User: This nanobody is designed against a DUF6922 domain-containing protein from the Microgenomates group. How does it sit?

Target: MSIPKFLQTYLASYDLSKMDIQRDKDIIITEILNKGDGKALDWLVKSYKRNEIKEIVSKPVRGSWMRSVLDYWIKVFDLDIPKLVYNKSIINLNPY

Starting design: EVQLVESGGGLVQAGGSLRLSCVASGISSKDPMLAWYRQPPGNERDWVATIRGSRLSYADSVKGRFTVSRDNAKNTLYLQMNSLEPEDTATYYCWDMSSFIWGQGTLVTVSS

Predicted structure:
């Protein structure tokens, strides 16, 4: 299935015509959970099952997460993520 | 445990207004993601509006007519619906994205 054009804002570095909803779900779920507005979040919960979303949060993509957002979803899903994995997943926009 | 109870539905003439309420309990998040959805008779549940912290989002069909707000002291989410149209006839649901919990719904009927 094609990715809706309105999601381009959240997937700025990607060519939506070359993306696949299942193959690229790690990227899509991560970006929308971090940055999505209500329309994007509605699409997300219609496109993926709760357990698919939970799995992505349980193995967070390296360097891709805002800390407050990841903390929120860890609590939502009652996850226990290894400290090293957690720390590596956080966006480091200002290293020092 | 999250519980959501909607109220404020009823019969209203086209062009009229209603204010829906959703009383929430058990939401502990500092930055909750709450939404209004609606299910027209015989149709699927459609997204209406979302509040994510201070960010508000609206479906195109209701933008400019509906307003979401929240009263944290009362743990209540509101949907102010103005300039109602017959197409707005639906059962309106409050939804908590963090728990995936729905309320029981409140019926809104807009007559022409």
């Amino acid at each position: 299935m094609s990715i809706p054009k309105f999601l381009q804002t959240y997937l700025a570095s990607y060519d939506l015509s070359k993306m696949d909803i299942q193959r690229d779900k790690d990227i899509i779920i991560t970006e929308i959970l971090n940055k999505g507005d209500g329309k994007a979040l509605d699409w997300l919960v219609k496109s993926y099952k709760r357990n698919e979303i939970k799995e992505i949060v349980s193995k967070p993509v390296r360097g891709s997460w805002m800390r407050s957002v990841l903390d929120y979803w860890i609590k939502v899903f009652d996850l226990d993520i290894p400290k090293l994995v957690y720390n590596k997943s956080i966006i480091n926009l200002n290293p020092y | 445990e999250v519980q959501l109870v909607e109220s404020g539905g009823g019969l209203v003439q086209a062009g009229g207004s209603l204010r829906l309420s959703c009383v929430a309990s058990g939401i502990s998040s500092k930055d909750p993601m709450l939404a209004w959805y609606r299910q027209p008779p015989g149709n699927e549940r459609d997204w209406v509006a979302t509040i994510r912290g201070s960010r508000l989002s609206y479906a195109d069909s209701v933008k400019g007519r509906f307003t979401v707000s929240r009263d944290n002291a009362k743990n209540t989410l509101y949907l102010q619906m103005n300039s109602l149209e017959p197409e707005d006839t639906a059962t309106y649901y409050c939804w908590d994205m963090s728990s995936f919990i729905w309320g029981q719904g409140t019926l809104v009927t807009v007559s022409s």

Advisor: All structures and outcomes here are computed, not measured. Numbering runs sequentially along each chain, without an antibody scheme.

The binder covers a largely helical surface. Its framework residues Y37 and W47 meet target D42, while R52, R55 and S57 in CDR2 hydrogen-bond to the target backbone between L33 and G38. M33 in CDR1 and W95, M97 and F100 in CDR3 cover a hydrophobic patch that includes target L41, V45 and W73.

User: Binder S57 hydrogen-bonds to the backbone of target G38. Does S57→T gain or lose affinity?

Advisor: It loses predicted affinity. Threonine keeps the bond and adds contact with target D37, but binder R55 loses its bond to target K35. The extra methyl may crowd this loop.

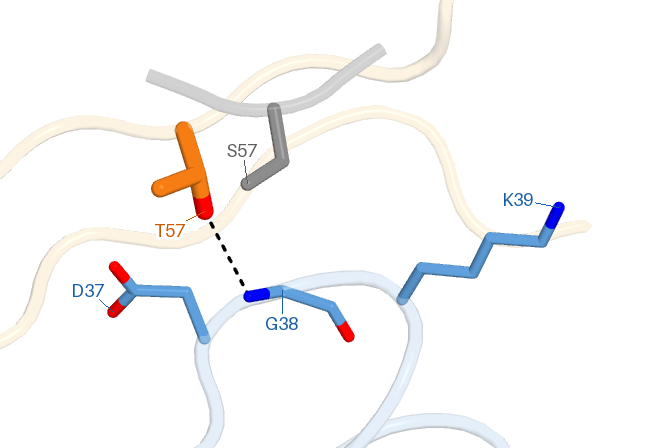
S57→T beside target D37, G38 and K39, with the old side chain gray, the new one orange and target residues blue. Each close-up shows one of several predicted models, with close polar atoms joined by dashes; the text follows the consensus of the predictions, so the two can differ.

User: Imagine S29→A/R52→Y. In CDR1, S29 touches target Y72, while R52 bonds to the backbone of target L33 and G36. How does affinity compare?

Advisor: Predicted affinity is higher, so this candidate becomes the baseline. A29 makes no steady contact, binder R55 loses its backbone bonds, and Y52 rests against target Y72. Aromatic packing may outweigh the lost bonds, though neither edit is tested alone.

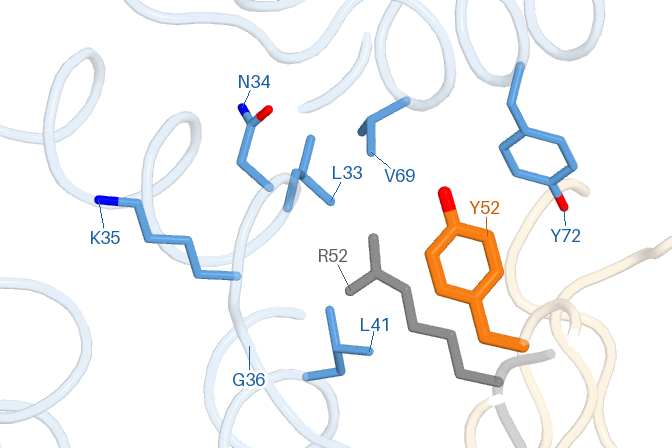
R52→Y near target L33, G36, L41 and Y72.

User: Binder F100 lies against target V45 and R50. Does F100→S bind better or worse?

Advisor: About the same, by prediction, so F100 stays. Serine only grazes target R50, suggesting that the ring's packing is dispensable here.

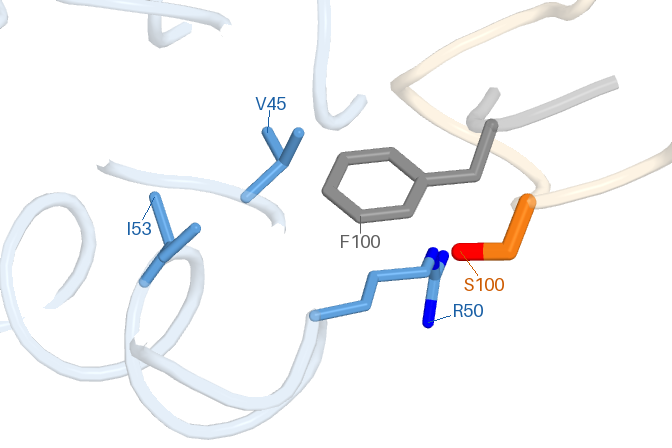
F100→S near target V45, R50 and I53.

User: S28 in CDR1 has no steady target contact. Is S28→K good or bad news?

Advisor: Good news: predicted binding rises, and K28 joins the baseline. Lysine forms a salt bridge with target D78, probably because its long, positive side chain reaches a carboxylate that serine cannot.

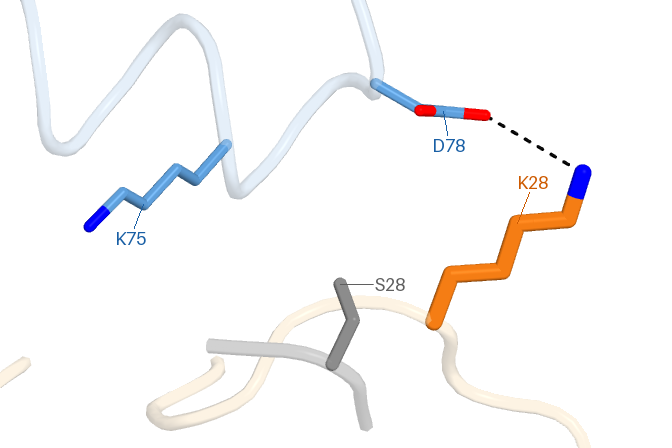
S28→K near target K75 and D78.

User: S98 in CDR3 touches target V76 and bonds through its backbone to target R50. What is the impact of S98→V?

Advisor: Negative, the prediction suggests. Valine keeps both contacts and adds target W73, but binder D31 and G53 lose their backbone bonds to target Y72. Its branched shape may nudge the neighboring loops out of place.

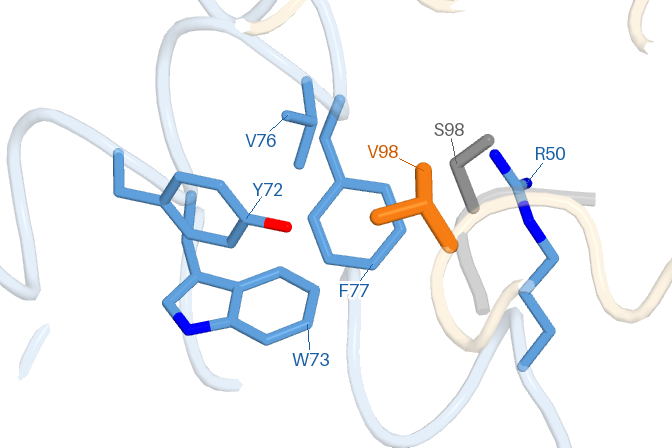
S98→V among target R50, Y72, W73, V76 and F77.

User: Does S57→N, replacing the serine bonded to target G38, outperform the baseline?

Advisor: It is predicted to underperform badly. Asparagine keeps the bond and presses against target D37 and G38, while binder Y52 changes bonding partners and the D31 and G53 bonds to target Y72 disappear. Again, extra bulk seems hard to accommodate.

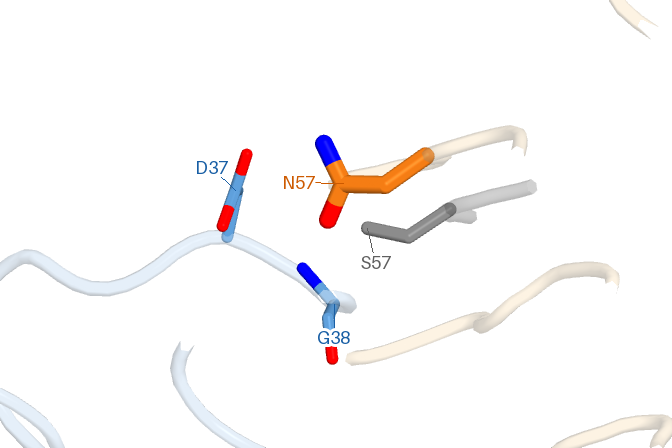
S57→N beside target D37 and G38.

User: Binder Y52 bonds to the backbone of target G36 and touches target D37, L41 and Y72; S98 meets target R50 and V76. Does Y52→F/S98→D gain or lose affinity?

Advisor: It loses a great deal of predicted affinity. F52, lacking the hydroxyl, holds no steady contact. D98 adds a bond to target Y72, but the K28 salt bridge goes. Either the missing hydroxyl or a new charge beside hydrophobic residues could be responsible.

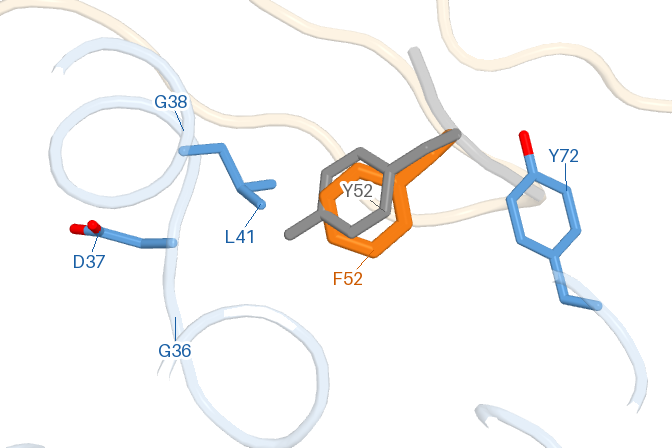
Y52→F near target G36, D37, L41 and Y72.

User: Suppose only F100→L differs, replacing the ring against target V45, K49 and R50. How does affinity compare?

Advisor: Predicted affinity is far lower. Leucine finds no steady contact, and binder K28 loses its salt bridge. Lost ring packing cannot be the whole reason, since serine is tolerated; the contacts leave the difference unexplained.

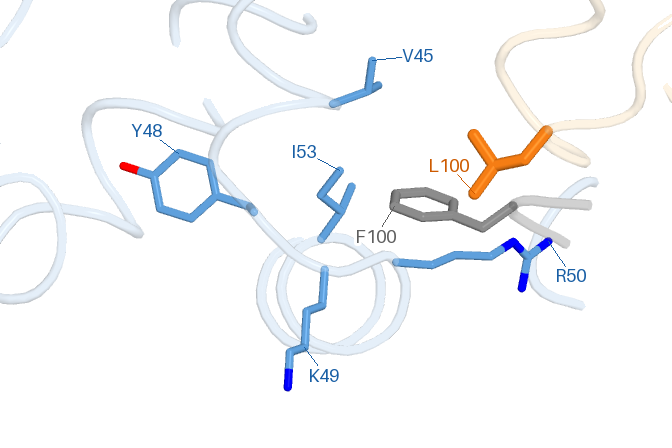
F100→L near target V45, K49 and R50.

User: Binder A29 grazes target K75 and V76, and G53 in CDR2 makes a backbone bond to target Y72. Is A29→E/G53→A better or worse?

Advisor: Worse; predicted binding drops. E29 reaches target Y72 and V76, but A53 loses the bond and the K28 salt bridge breaks. Glutamate might compete for that lysine, or the loop might need glycine's flexibility.

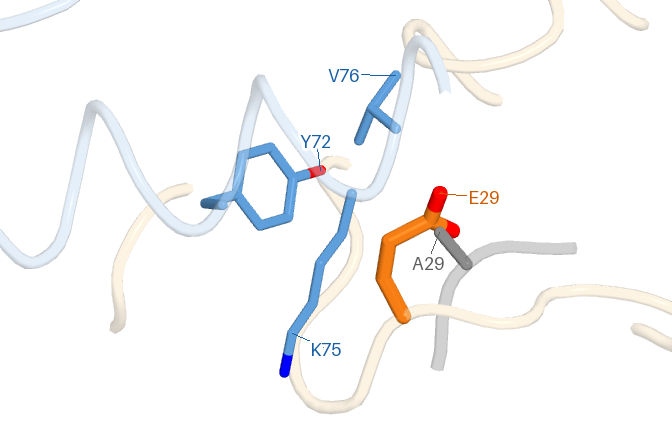
A29→E near target Y72, K75 and V76.

User: P32 in CDR1 brushes target Y72, and S99 in CDR3 brushes target R50. What is the news on P32→F/S99→T?

Advisor: Predicted binding suffers. F32 contacts target V76, while T99 stays marginal. Binder D31 gains a salt bridge to target K75, but K28 loses its own. Replacing proline may reshape CDR1, although the edits' effects cannot be separated.

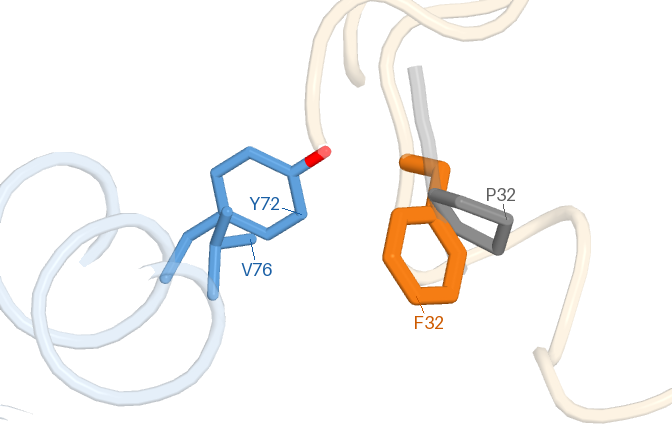
P32→F near target Y72 and V76.

User: What impact does Y52→K have, replacing the tyrosine that meets target G36, D37, L41 and Y72?

Advisor: Strongly negative, as modelled. Lysine bonds to the backbone of target L33 and G36, like the original arginine, but gives up the ring's packing. Hydrogen bonds alone seem insufficient here.

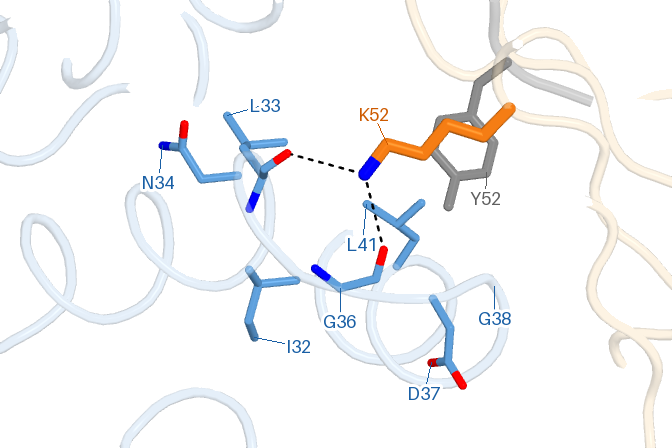
Y52→K near target L33, G36, D37 and L41.

User: Binder S57 holds target G38, and F100 covers target V45, K49 and R50. Does S57→R/F100→Y outperform the baseline?

Advisor: It falls far short in prediction, and the binder cannot be placed reliably. Earlier edits at 57 cast suspicion on the bulky arginine, but this pair cannot settle that.

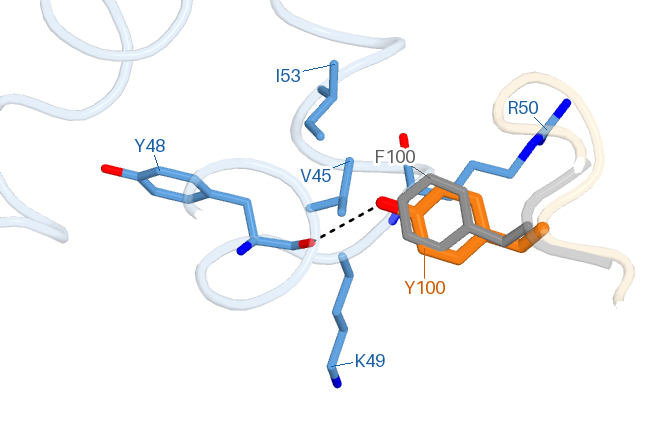
F100→Y near target V45, Y48, K49 and R50.

User: Does S57→P, at the bond to target G38, gain or lose affinity?

Advisor: It loses heavily in predicted affinity. Proline only skims target G38. With neither a hydroxyl nor a backbone NH, it cannot donate a hydrogen bond, and it may also distort the binder's backbone.

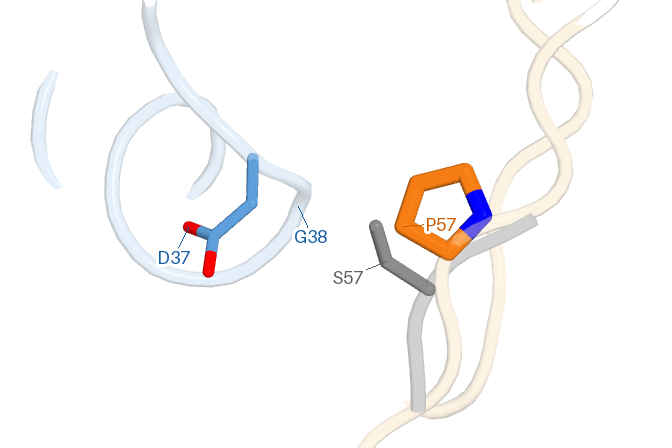
S57→P beside target D37 and G38.

User: Consider M33→I/M97→W. Binder M33 touches target L41 and W73, with a backbone bond to target Y72; M97 touches target V45, I53, W73 and F77. How does affinity compare?

Advisor: Far lower, in the prediction. I33 keeps the bond and meets target Y72 and W73, and W97 meets target L41, V45 and W73, but the binder shifts and loses the K28 salt bridge. Together, these less flexible side chains may overfill the center.

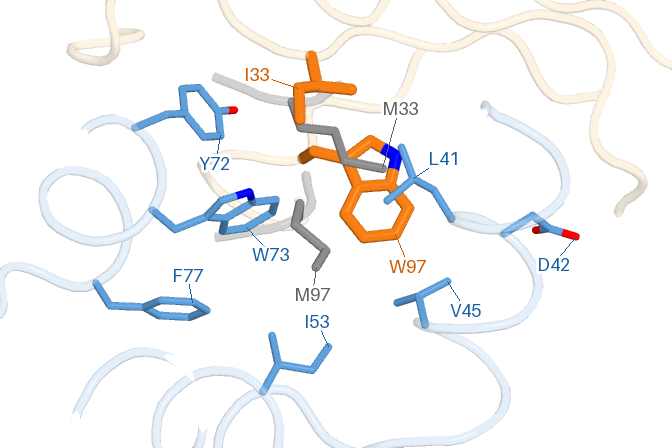
M33→I/M97→W near target L41, V45, Y72 and W73.

User: D31 in CDR1 bonds through its backbone to target Y72, and S99 skims target R50. Is D31→Y/S99→N better or worse?

Advisor: Predicted binding is worse. Both new residues make only glancing contact, and the backbone bond and K28 salt bridge are lost. CDR1 may be displaced, though neither edit can be singled out.

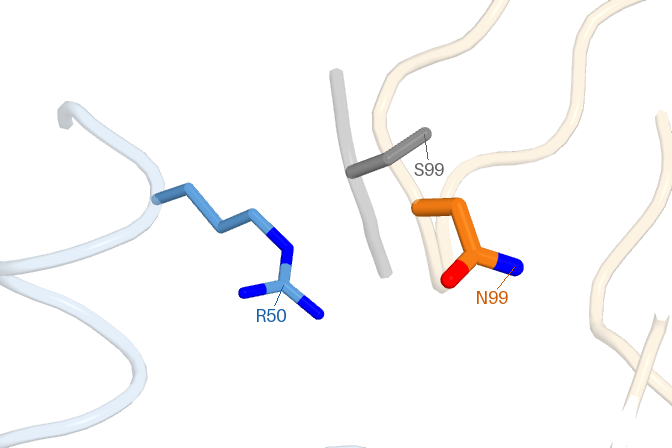
S99→N near target R50.

User: Is S57→I, replacing the serine on target G38, good or bad news?

Advisor: Very bad news for predicted binding, with no dependable binding position. Isoleucine is branched and lacks a hydroxyl, probably a poor match for this close approach to the target backbone.

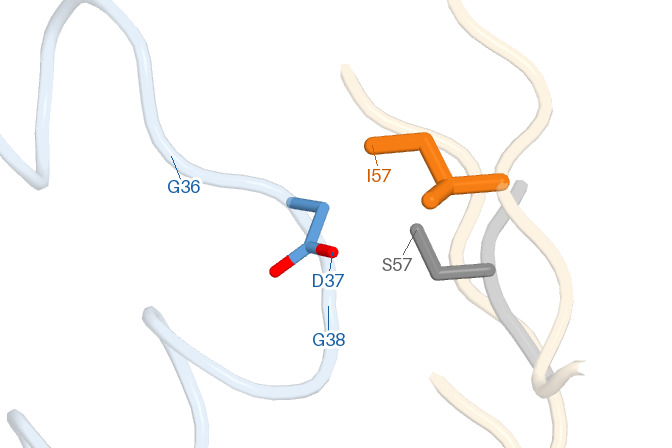
S57→I near target G36, D37 and G38.

User: What about the impact of S98→N, where serine meets target R50 and V76?

Advisor: Most likely negative, by prediction. Asparagine keeps both contacts and bonds to target Y72, but binder G53 loses its bond to that tyrosine. As with valine, a larger side chain seems to disturb neighboring contacts.

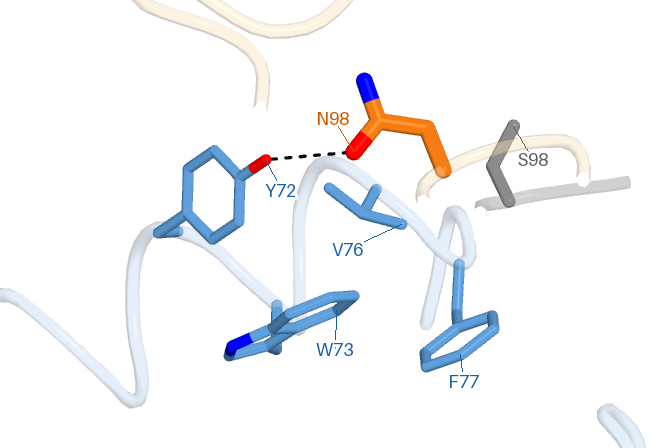
S98→N near target Y72, W73, V76 and F77.

User: Does F100→Y alone, at the ring covering target V45, K49 and R50, outperform the baseline?

Advisor: Predicted performance is on par, so F100 stays. Tyrosine keeps the packing and adds a bond to the backbone of target Y48, without evident benefit. This points to arginine as the main problem in S57→R/F100→Y.

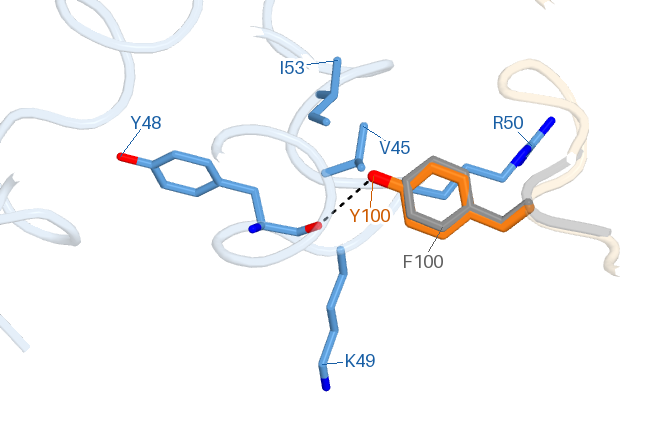
F100→Y beside target V45, Y48, K49 and R50.

User: Binder M33 touches target L41 and W73, and its backbone bonds to target Y72. Does M33→A gain or lose affinity?

Advisor: It gains predicted affinity and becomes the baseline. Alanine keeps the bond and the W73 contact, although it loses target L41, and binder M97 loses target I53 and F77. Relief of crowding is plausible, but the contacts alone don't explain the gain.

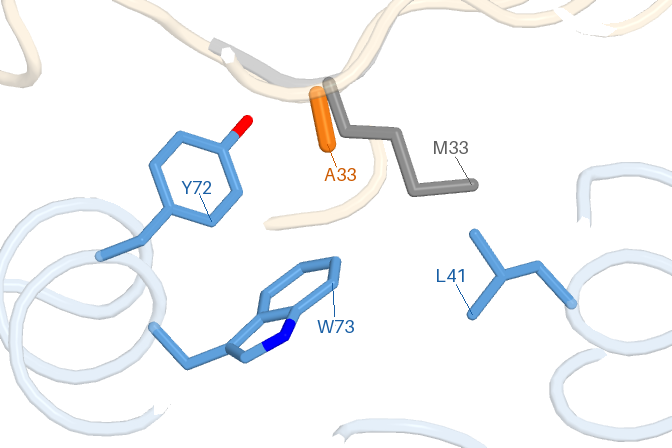
M33→A near target L41, Y72 and W73.

User: Which design is best overall?

Advisor: The one carrying S28→K/S29→A/M33→A/R52→Y. It has a confidently modelled interface and is predicted to bind far better than the start.

Final design: EVQLVESGGGLVQAGGSLRLSCVASGIKAKDPALAWYRQPPGNERDWVATIYGSRLSYADSVKGRFTVSRDNAKNTLYLQMNSLEPEDTATYYCWDMSSFIWGQGTLVTVSS

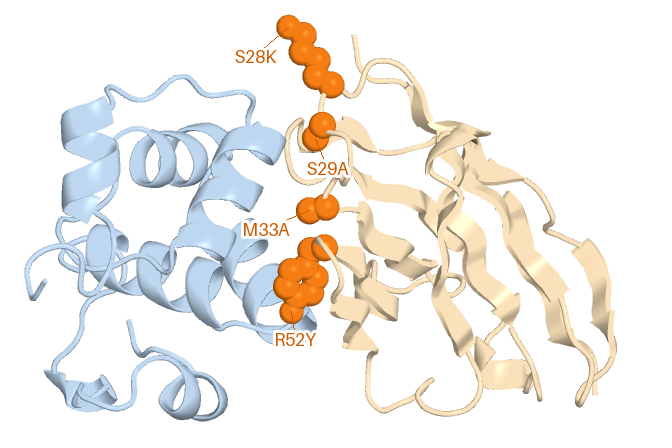
The final complex, with the target pale blue, the binder pale orange and side chains that differ from the start as orange spheres.

User: What does this target want from a binder?

Advisor: The predictions favor lysine at binder position 28 to pair with target D78, and tyrosine at 52 to bond to target G36 while packing against target L41 and Y72. They favor small residues at close approaches: alanine at 33 by target W73, serine at 57 on target G38, and serine at 98 by target V76.

Binder D31, A33 and G53 hold target Y72 through backbone bonds. Binder Y37 and W47 cover target D42, and W95 and M97 cover target V45; none of these four is varied alone, so their individual worth is unknown. Position 100 accepts phenylalanine, tyrosine or serine.

The predictions argue against added bulk at 57 or 98, proline at 57, lysine at 52 and leucine at 100. A new contact often brings no predicted gain when the salt bridge to target D78 or the backbone bonds to target Y72 are lost with it.